# Tuning an antibody against a putative Actinomycetes adhesin

The target is a putative adhesin from Actinomycetes, or possibly one domain of it: MRSDDGSVTAKGFAEPLEVRSADGAVRVGDTTGPLELHTDDASVRALGVASRSVRVSTQDGSVTLELGVVPDLVESRSDDGSISIGLPRDTSYRIETGSDDGSVDVSVPRDEGSAHVVTAHTQDGSVTVRNVD

The starting antibody Fv, numbered sequentially along each chain: VH: DVQLQESGPSLVKPSQTLSLTCSVTGDSNTGERWSWIRKFPGNRLEYMGYVDSSGNTYYNPSLKSRISITRDTSKNQYYLDLNSVTTEDTATYYCANMDLKYWGQGTLVTVSA VL: DIVLTQSPATLSVTPGNSVSLSCRASQSVDFNLHWYQQKSHESPRLLIKYGDVLLSGIPSRFSGSGSGTDFTLSINSVETEDFGMYFCQQSKGELNTFGGGTKLEIK

Folding the sequences together gives this model.
């Protein structure tokens, strides 16, 4: 799906979903298939995500991502925005995070050998990786 | 689920330090940010600050010279100290989790001579 | 600081009618706007997160809409249990801020 300046809302996709938006906000929920979300200037909100593979990128917007299932791969990148990733409890993750100018707070159990890989990088924002219900 | 409970004195004299404890129980009580919020007479809510899983703090700039938020991870307890209080600090004080989804019951603290 | 302005300050309604409450932000908060109900002597109760996501256990007569600076909480067919204070709160900035509240009262 592509949009230049209108918001994109996508819910309940079981098939692979790719969303690209230039300036419109991206709202995604209740997905089970692989998920890719890309925007230039707008924020991404992905809640109730049951996808095992998630990739999100933006330049100026922030990323809010909450997983309902334990993922195999989460990749999240922003230049100017903050990244918040909510992950299921009761497992451990291989976490790779960074921010040039913001803080990084990782409060999930970490295991460098985990098959559950979560990466989150921004330049100017902060990164938070936490457990959610 | 997470359960939060505030405890501490209900009456504090001007110029003293207001000290409160948030006790957290439940499955998600470790490794998260824990916030303090207060509600003034007249229903105005003010976010006071947080302490995160690494012990880093953020304080509302209006309180920065007077506020301290600390944690004891082994007890799952989080502490608010507000120095040099005045009657304008009279409020109901709450602790809450990062998303402000789980709140304590609140404790009314009156600052009066 | 991001200022949230709620209107109206007081809203009187007969049960069974529908209402809408407004929250306007002084700058864009994207989706990062949340709605709370607070009844007398109770803690705030989160109703809606991220503009339009209804929390589990909240009646479906509640809904939220908006993004950026203009947000609305709607209650379809108000029930007597819905009377109380309603607050919006933003989480885009590190300093969370709250609106001044709307009191929903029986007409």

Every structure and binding outcome here is a computer prediction, not a laboratory measurement.

## 1. Heavy-chain S28G + R33E, light-chain F31Y

Problem: The starting baseline has no reliable pose, so the replaced residues have no known contacts. Is this mutant predicted to attach better?

Solution: No, it is predicted to attach less well. It also lacks a reliable pose, leaving no contacts to explain the drop.

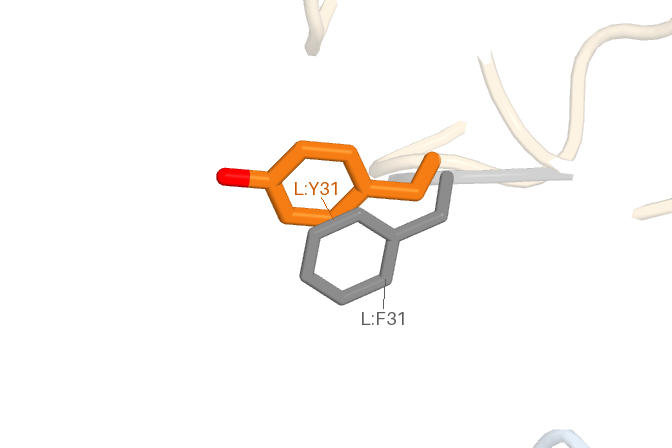
Light-chain F31Y, with the old binder overlaid on the new pose and no target residue near enough to draw (old side chains are gray, new ones orange and target residues blue throughout). Here and below, any dashes link polar atoms that lie close in one sampled model; the text counts only contacts that most of the models share.

## 2. Heavy-chain G31Y + D52N + M98Q

Problem: These positions, one in each heavy-chain CDR, have no established contacts either. Do the substitutions weaken predicted binding?

Solution: No, they greatly strengthen it, and this mutant becomes the baseline. A credible pose appears: heavy-chain Tyr31 rests on target Val108 and Pro109, Asn52 hydrogen-bonds to target Asp105, and Gln98 lies against target Arg130. The ring adds a nonpolar surface, and Asn52 plausibly avoids repulsion between two aspartates, though no substitution can be credited alone.

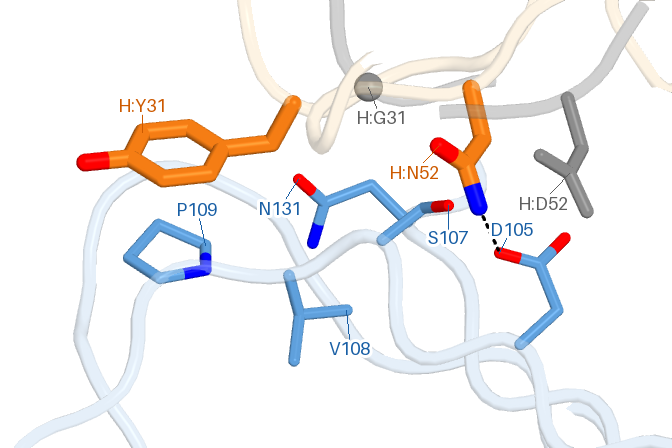
Heavy-chain G31Y + D52N near target Asp105, Val108 and Pro109.

## 3. Heavy-chain N29L, light-chain N32D + Y50N

Problem: Heavy-chain Asn29 touches target Arg89 and hydrogen-bonds to Asn131. Light-chain Asn32 grazes target Ser62 and Thr64. Light-chain Tyr50 covers target Arg45, Leu47 and Thr64, hydrogen-bonds to Glu66 and Arg130, and makes a backbone hydrogen bond with Arg45. Is the mutant predicted to bind less well than the baseline?

Solution: Yes, far less well, and the pose becomes uncertain. Losing the well-connected tyrosine is a likely cause, but the other substitutions may contribute.

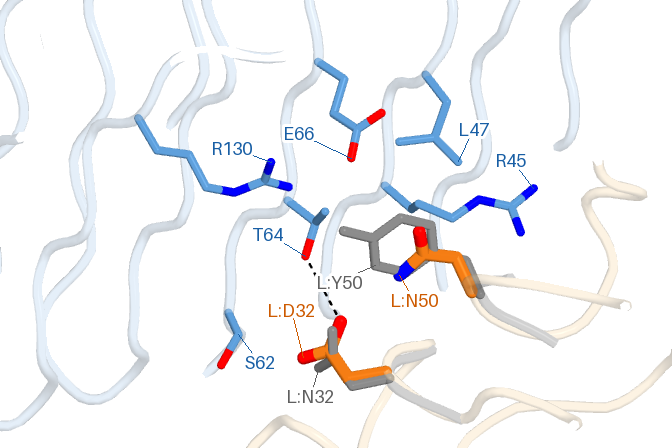
Light-chain Y50N + N32D near target Arg45, Leu47, Thr64 and Glu66.

## 4. Light-chain D52W

Problem: Light-chain Asp52, in CDR-L2, forms salt bridges with target Arg27 and Arg45. Does tryptophan improve predicted attachment?

Solution: No, predicted attachment is much poorer, with no dependable pose. A bulky neutral ring cannot balance two arginines, so the lost charge probably matters.

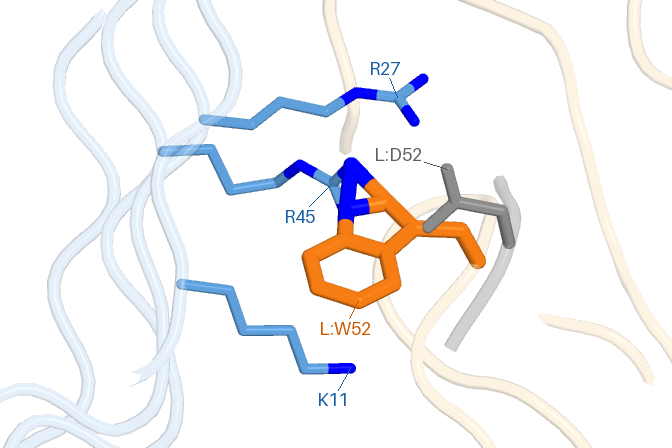
Light-chain D52W near target Arg27 and Arg45.

## 5. Heavy-chain S54D

Problem: Heavy-chain Ser54, in CDR-H2, makes no lasting contact with the target. Does aspartate weaken modelled binding?

Solution: No, it strengthens it, giving a new baseline. Asp54 forms a salt bridge with target Arg110, and light-chain Tyr50 now also leans on target Glu66. The gain likely comes from giving the arginine an oppositely charged partner.

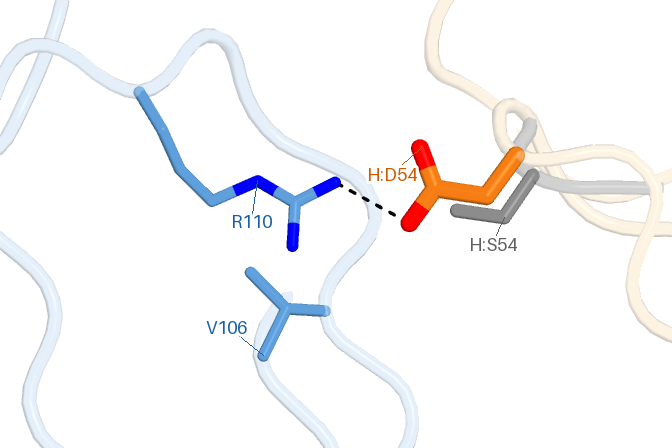
Heavy-chain S54D near target Val106 and Arg110.

## 6. Heavy-chain D54R

Problem: Heavy-chain Asp54 pairs with target Arg110. Is the arginine mutant expected to bind less well than the baseline?

Solution: Yes, it is expected to bind far less well, and no clear pose emerges. Reversing the charge presumably turns attraction to Arg110 into repulsion.

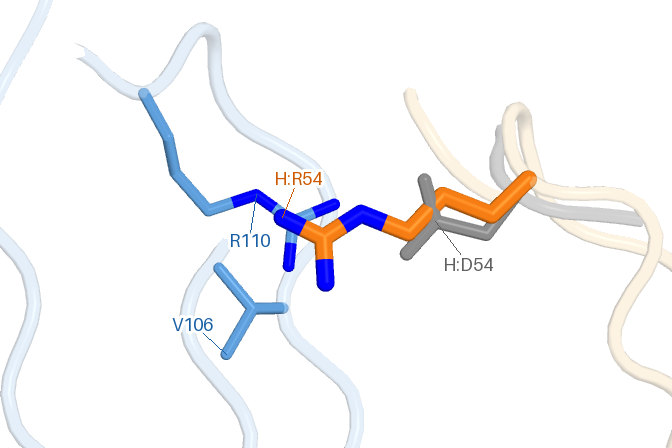
Heavy-chain D54R overlaid on the earlier pose, near target Val106 and Arg110.

## 7. Heavy-chain Y31R + D54E, light-chain Y50N

Problem: Heavy-chain Tyr31 sits on target Val108 and Pro109, heavy-chain Asp54 pairs with target Arg110, and light-chain Tyr50 spans target Arg45, Leu47, Thr64, Glu66 and Arg130. Is this mutant predicted to attach better?

Solution: No, it is predicted to attach much less well. Arg31 keeps the tyrosine's partners and adds target Ser107, but Glu54 loses the salt bridge, suggesting that length matters alongside charge. Asn50 retains only the backbone bond with Arg45 and contact with Leu47. New light-chain contacts, Val53 with target Leu47 and Gly66 with target Arg27, evidently fail to compensate.

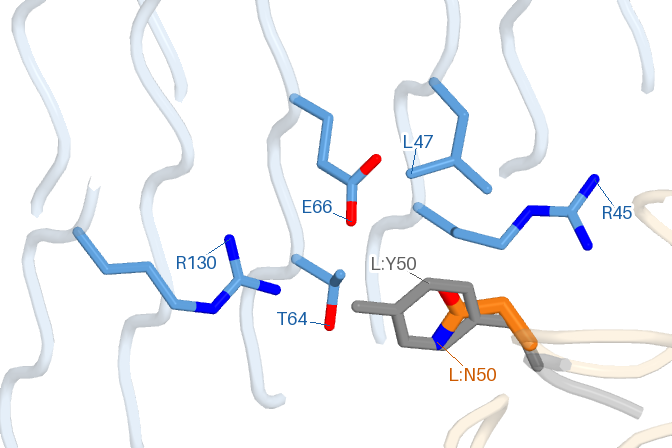
Light-chain Y50N near target Arg45, Leu47, Thr64, Glu66 and Arg130.

## 8. Heavy-chain Y31V, light-chain F31Q + V53Q

Problem: Heavy-chain Tyr31 covers target Val108 and Pro109. Light-chain Phe31 nestles among target Ala25, Arg27, Ser43, Val44 and Arg45, while light-chain Val53 brushes target Arg45 and Leu47. Do these substitutions weaken predicted binding?

Solution: Yes, severely, and the pose is no longer trustworthy. Removing two aromatic rings probably costs too much packing, though the individual effects cannot be separated.

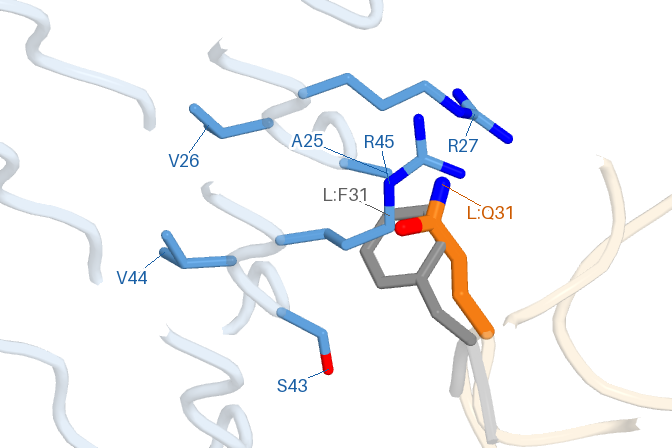
Light-chain F31Q overlaid on the earlier pose, near target Ala25, Arg27, Val44 and Arg45.

## 9. Heavy-chain S28G, light-chain N32T + Y50R

Problem: Heavy-chain Ser28 only skims target Arg89, as light-chain Asn32 does target Ser62 and Thr64. Light-chain Tyr50 has its broad network around target Arg45 and Glu66. Is the mutant predicted to bind less well than the baseline?

Solution: Yes, far less well, without a settled pose. Arginine could pair with Glu66 but would crowd positive Arg45 and Arg130. Like the asparagine tried earlier, it also lacks the ring, a possible shared cause.

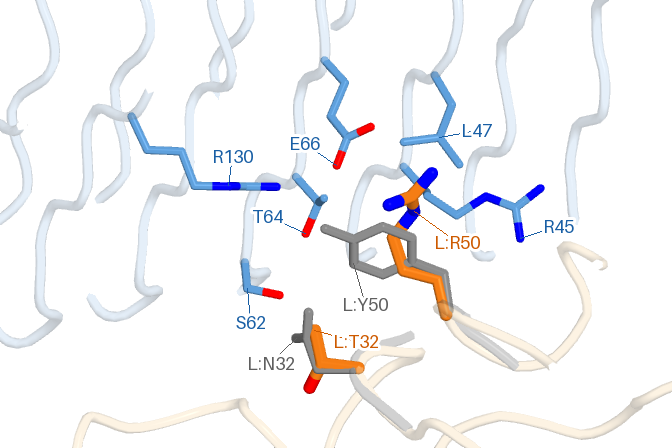
Light-chain Y50R + N32T overlaid on the earlier pose, near target Arg45, Thr64, Glu66 and Arg130.

## 10. Heavy-chain R33A + G55E, light-chain E94M

Problem: Heavy-chain Arg33 forms a salt bridge with target Asp105, heavy-chain Gly55 has no persistent contact, and light-chain Glu94 hydrogen-bonds to target Ser103. Is this mutant predicted to attach better?

Solution: Yes, it is predicted to attach better, and all three substitutions join the baseline. The new side chains touch little: Ala33 grazes target Ser107, Met94 grazes target Ser103 and Ser126, and Glu55 has no regular partner. However, heavy-chain Tyr50 gains a hydrogen bond to Asp105, and both it and heavy-chain Asn52 now press against that residue. Removing the long arginine may make room for them, but no mutant isolates this effect.

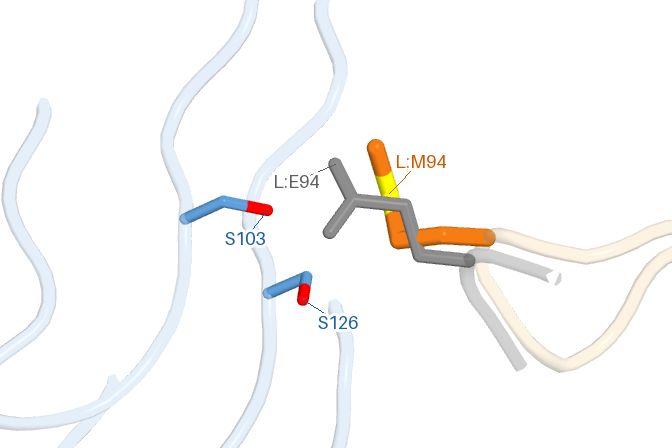
Light-chain E94M near target Ser103 and Ser126.

## 11. Heavy-chain Y50F

Problem: Heavy-chain Tyr50, in CDR-H2, both lies against target Asp105 and hydrogen-bonds to it. Does removing its hydroxyl weaken predicted binding?

Solution: No, predicted binding looks about the same, so the baseline keeps tyrosine. Phe50 still contacts Asp105. Heavy-chain Asn52 loses its packing there, but heavy-chain Gln98 gains a hydrogen bond to the aspartate, perhaps standing in for the hydroxyl.

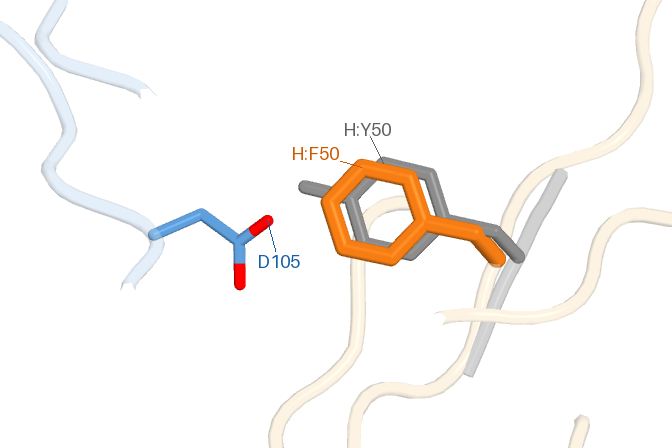
Heavy-chain Y50F beside target Asp105.

## 12. Heavy-chain D27F + Y31L, light-chain D52G

Problem: Heavy-chain Asp27 pairs with target Arg89, heavy-chain Tyr31 rests on target Val108 and Pro109, and light-chain Asp52 bridges target Arg27 and Arg45. Is the mutant expected to bind less well than the baseline?

Solution: Yes, it is expected to bind far less well, and its placement is unreliable. It probably suffers from losing acidic partners on both chains, and perhaps the ring too.

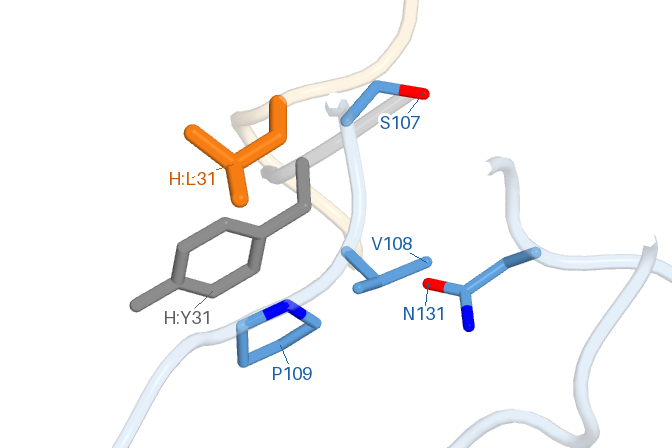
Heavy-chain Y31L near target Ser107, Val108, Pro109 and Asn131.

## 13. Light-chain F31I

Problem: Light-chain Phe31, in CDR-L1, lies across target Ala25, Arg27, Ser43, Val44 and Arg45. Does isoleucine improve modelled attachment?

Solution: No, modelled attachment is much weaker. Ile31 reaches only target Arg45 and Thr64. Packing also slips between light-chain Asp30 and target Ser43, heavy-chain Asn52 and target Asp105, and heavy-chain Gln98 and target Arg130, although heavy-chain Asn29 gains target Pro109. Hydrophobicity alone seems insufficient: a flat ring can lie along arginines in a way a branched side chain cannot.

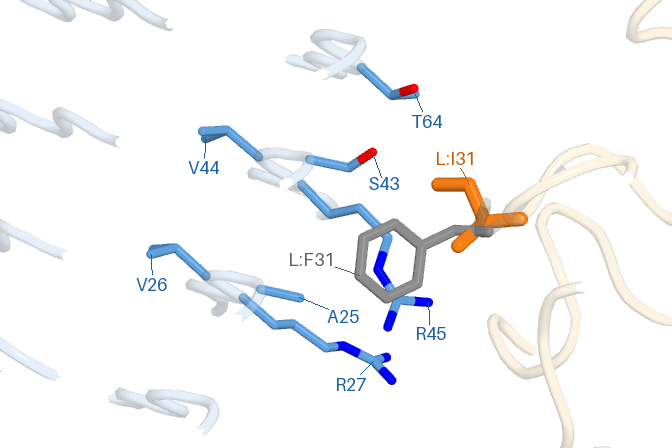
Light-chain F31I near target Ala25, Arg27, Arg45 and Thr64.

## 14. Heavy-chain Y50H + Q98S, light-chain M94T

Problem: Heavy-chain Tyr50 engages target Asp105, heavy-chain Gln98 leans on target Arg130, and light-chain Met94 lightly touches target Ser103 and Ser126. Do these substitutions weaken predicted binding?

Solution: Yes, greatly, even though each new residue forms a hydrogen bond: His50 to target Asp105, Ser98 to the target Asn131 backbone, and Thr94 to target Ser103. Heavy-chain Tyr58 gains contacts too. But the smaller residues at 50 and 98 give up their packing, heavy-chain Asp27 loses its salt bridge to target Arg89, and heavy-chain Tyr31 leaves target Val108. These losses apparently outweigh the new bonds.

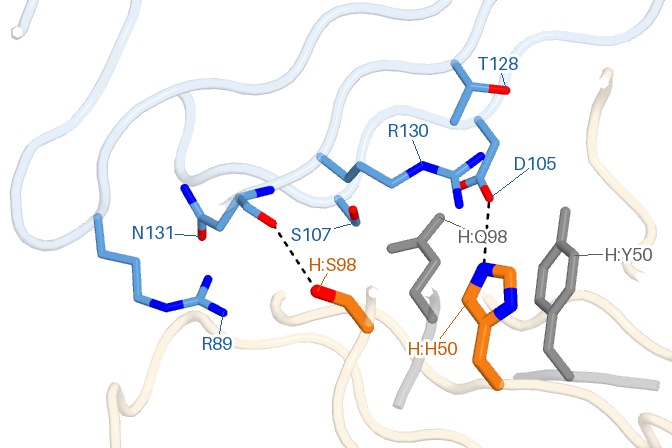
Heavy-chain Q98S + Y50H near target Asp105, Arg130 and Asn131.

## 15. Light-chain D52K

Problem: Light-chain Asp52 pairs with target Arg27 and Arg45. Is the lysine mutant predicted to bind less well than the baseline?

Solution: Yes, far less well, with no convincing pose. Lysine likely repels both arginines. Together with the tryptophan and glycine mutants, this points to a need for negative charge here.

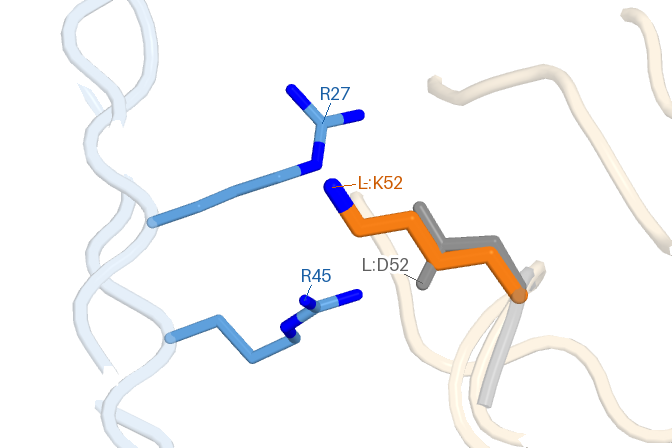
Light-chain D52K overlaid on the earlier pose, near target Arg27 and Arg45.

## 16. Heavy-chain S53P

Problem: Heavy-chain Ser53, in CDR-H2, makes only glancing contact with target Val106 and Ser107. Is the proline mutant predicted to attach better?

Solution: No, it is predicted to attach less well. Pro53 settles against target Ser107, which also gains a hydrogen bond from heavy-chain Gln98. However, heavy-chain Asn29 loses its bond to target Asn131, and heavy-chain Tyr31 and Asn52 lose packing on target Val108 and Asp105, respectively. The rigid proline may displace its neighbors.

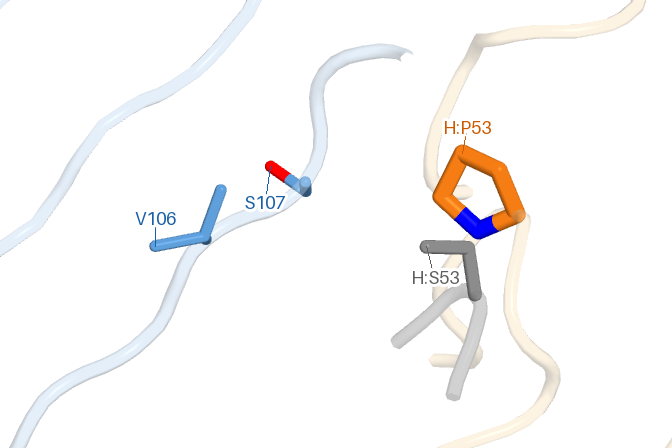
Heavy-chain S53P near target Val106 and Ser107.

## 17. Heavy-chain Y31L + D99S, light-chain K49V

Problem: Heavy-chain Tyr31 covers target Val108 and Pro109. Heavy-chain Asp99 sits near the like-charged target Glu66, which forms a salt bridge with light-chain framework Lys49. Do these substitutions weaken predicted binding?

Solution: Yes, sharply, leaving the pose undetermined. Any relief from removing Asp99 is probably outweighed by losing the salt bridge, the ring, or both.

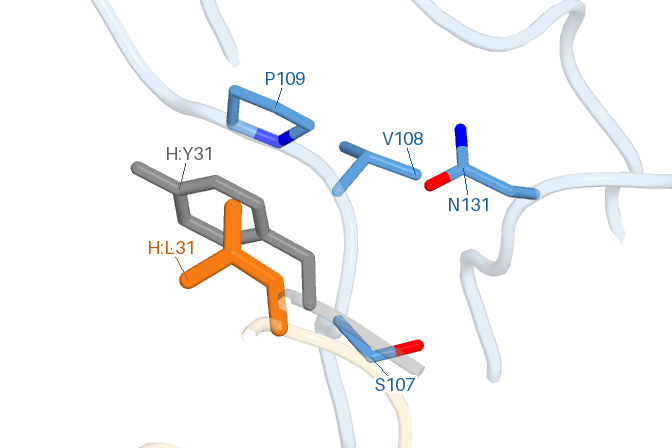
Heavy-chain Y31L near target Ser107, Val108, Pro109 and Asn131.

## What this target wants

The best design is mutant 10, carrying heavy-chain G31Y + R33A + D52N + S54D + G55E + M98Q and light-chain E94M. It is predicted to bind far better than the starting antibody, with a confidently modelled interface.

Its sequence: VH: DVQLQESGPSLVKPSQTLSLTCSVTGDSNTYEAWSWIRKFPGNRLEYMGYVNSDENTYYNPSLKSRISITRDTSKNQYYLDLNSVTTEDTATYYCANQDLKYWGQGTLVTVSA VL: DIVLTQSPATLSVTPGNSVSLSCRASQSVDFNLHWYQQKSHESPRLLIKYGDVLLSGIPSRFSGSGSGTDFTLSINSVETEDFGMYFCQQSKGMLNTFGGGTKLEIK

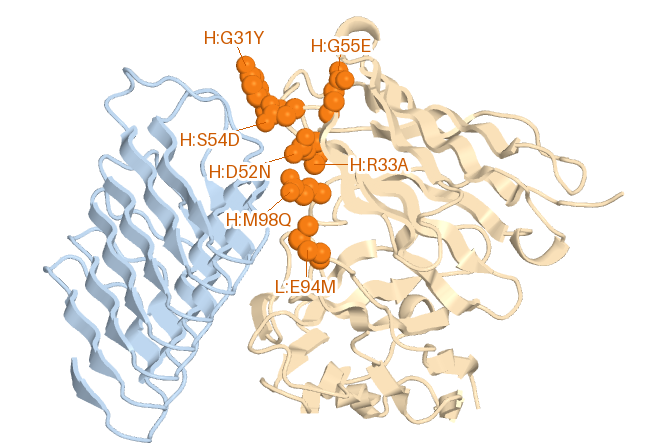
The final complex, with the target pale blue, the binder pale orange and side chains that differ from the start as orange spheres.

The predictions favor acids facing the target's arginines. Single substitutions support light-chain Asp52 against target Arg27 and Arg45, and heavy-chain Asp54 against target Arg110. Heavy-chain Asp27 and Glu32 also pair with target Arg89. Conversely, light-chain Lys49 and heavy-chain Lys101 meet target Glu66 and Asp133.

They also favor aromatic rings: light-chain Phe31 across target Arg27 and Arg45, light-chain Tyr50 between target Arg45 and Arg130, and heavy-chain Tyr31 on target Val108 and Pro109. Only Phe31 is tested alone. Target Asp105 appears well served by neutral partners, with asparagine at heavy-chain 52 and either tyrosine or phenylalanine at heavy-chain 50.

The predictions argue against positive charge at light-chain 52 or heavy-chain 54, proline at heavy-chain 53, and trading interface rings or close packing for smaller side chains, even ones that add hydrogen bonds.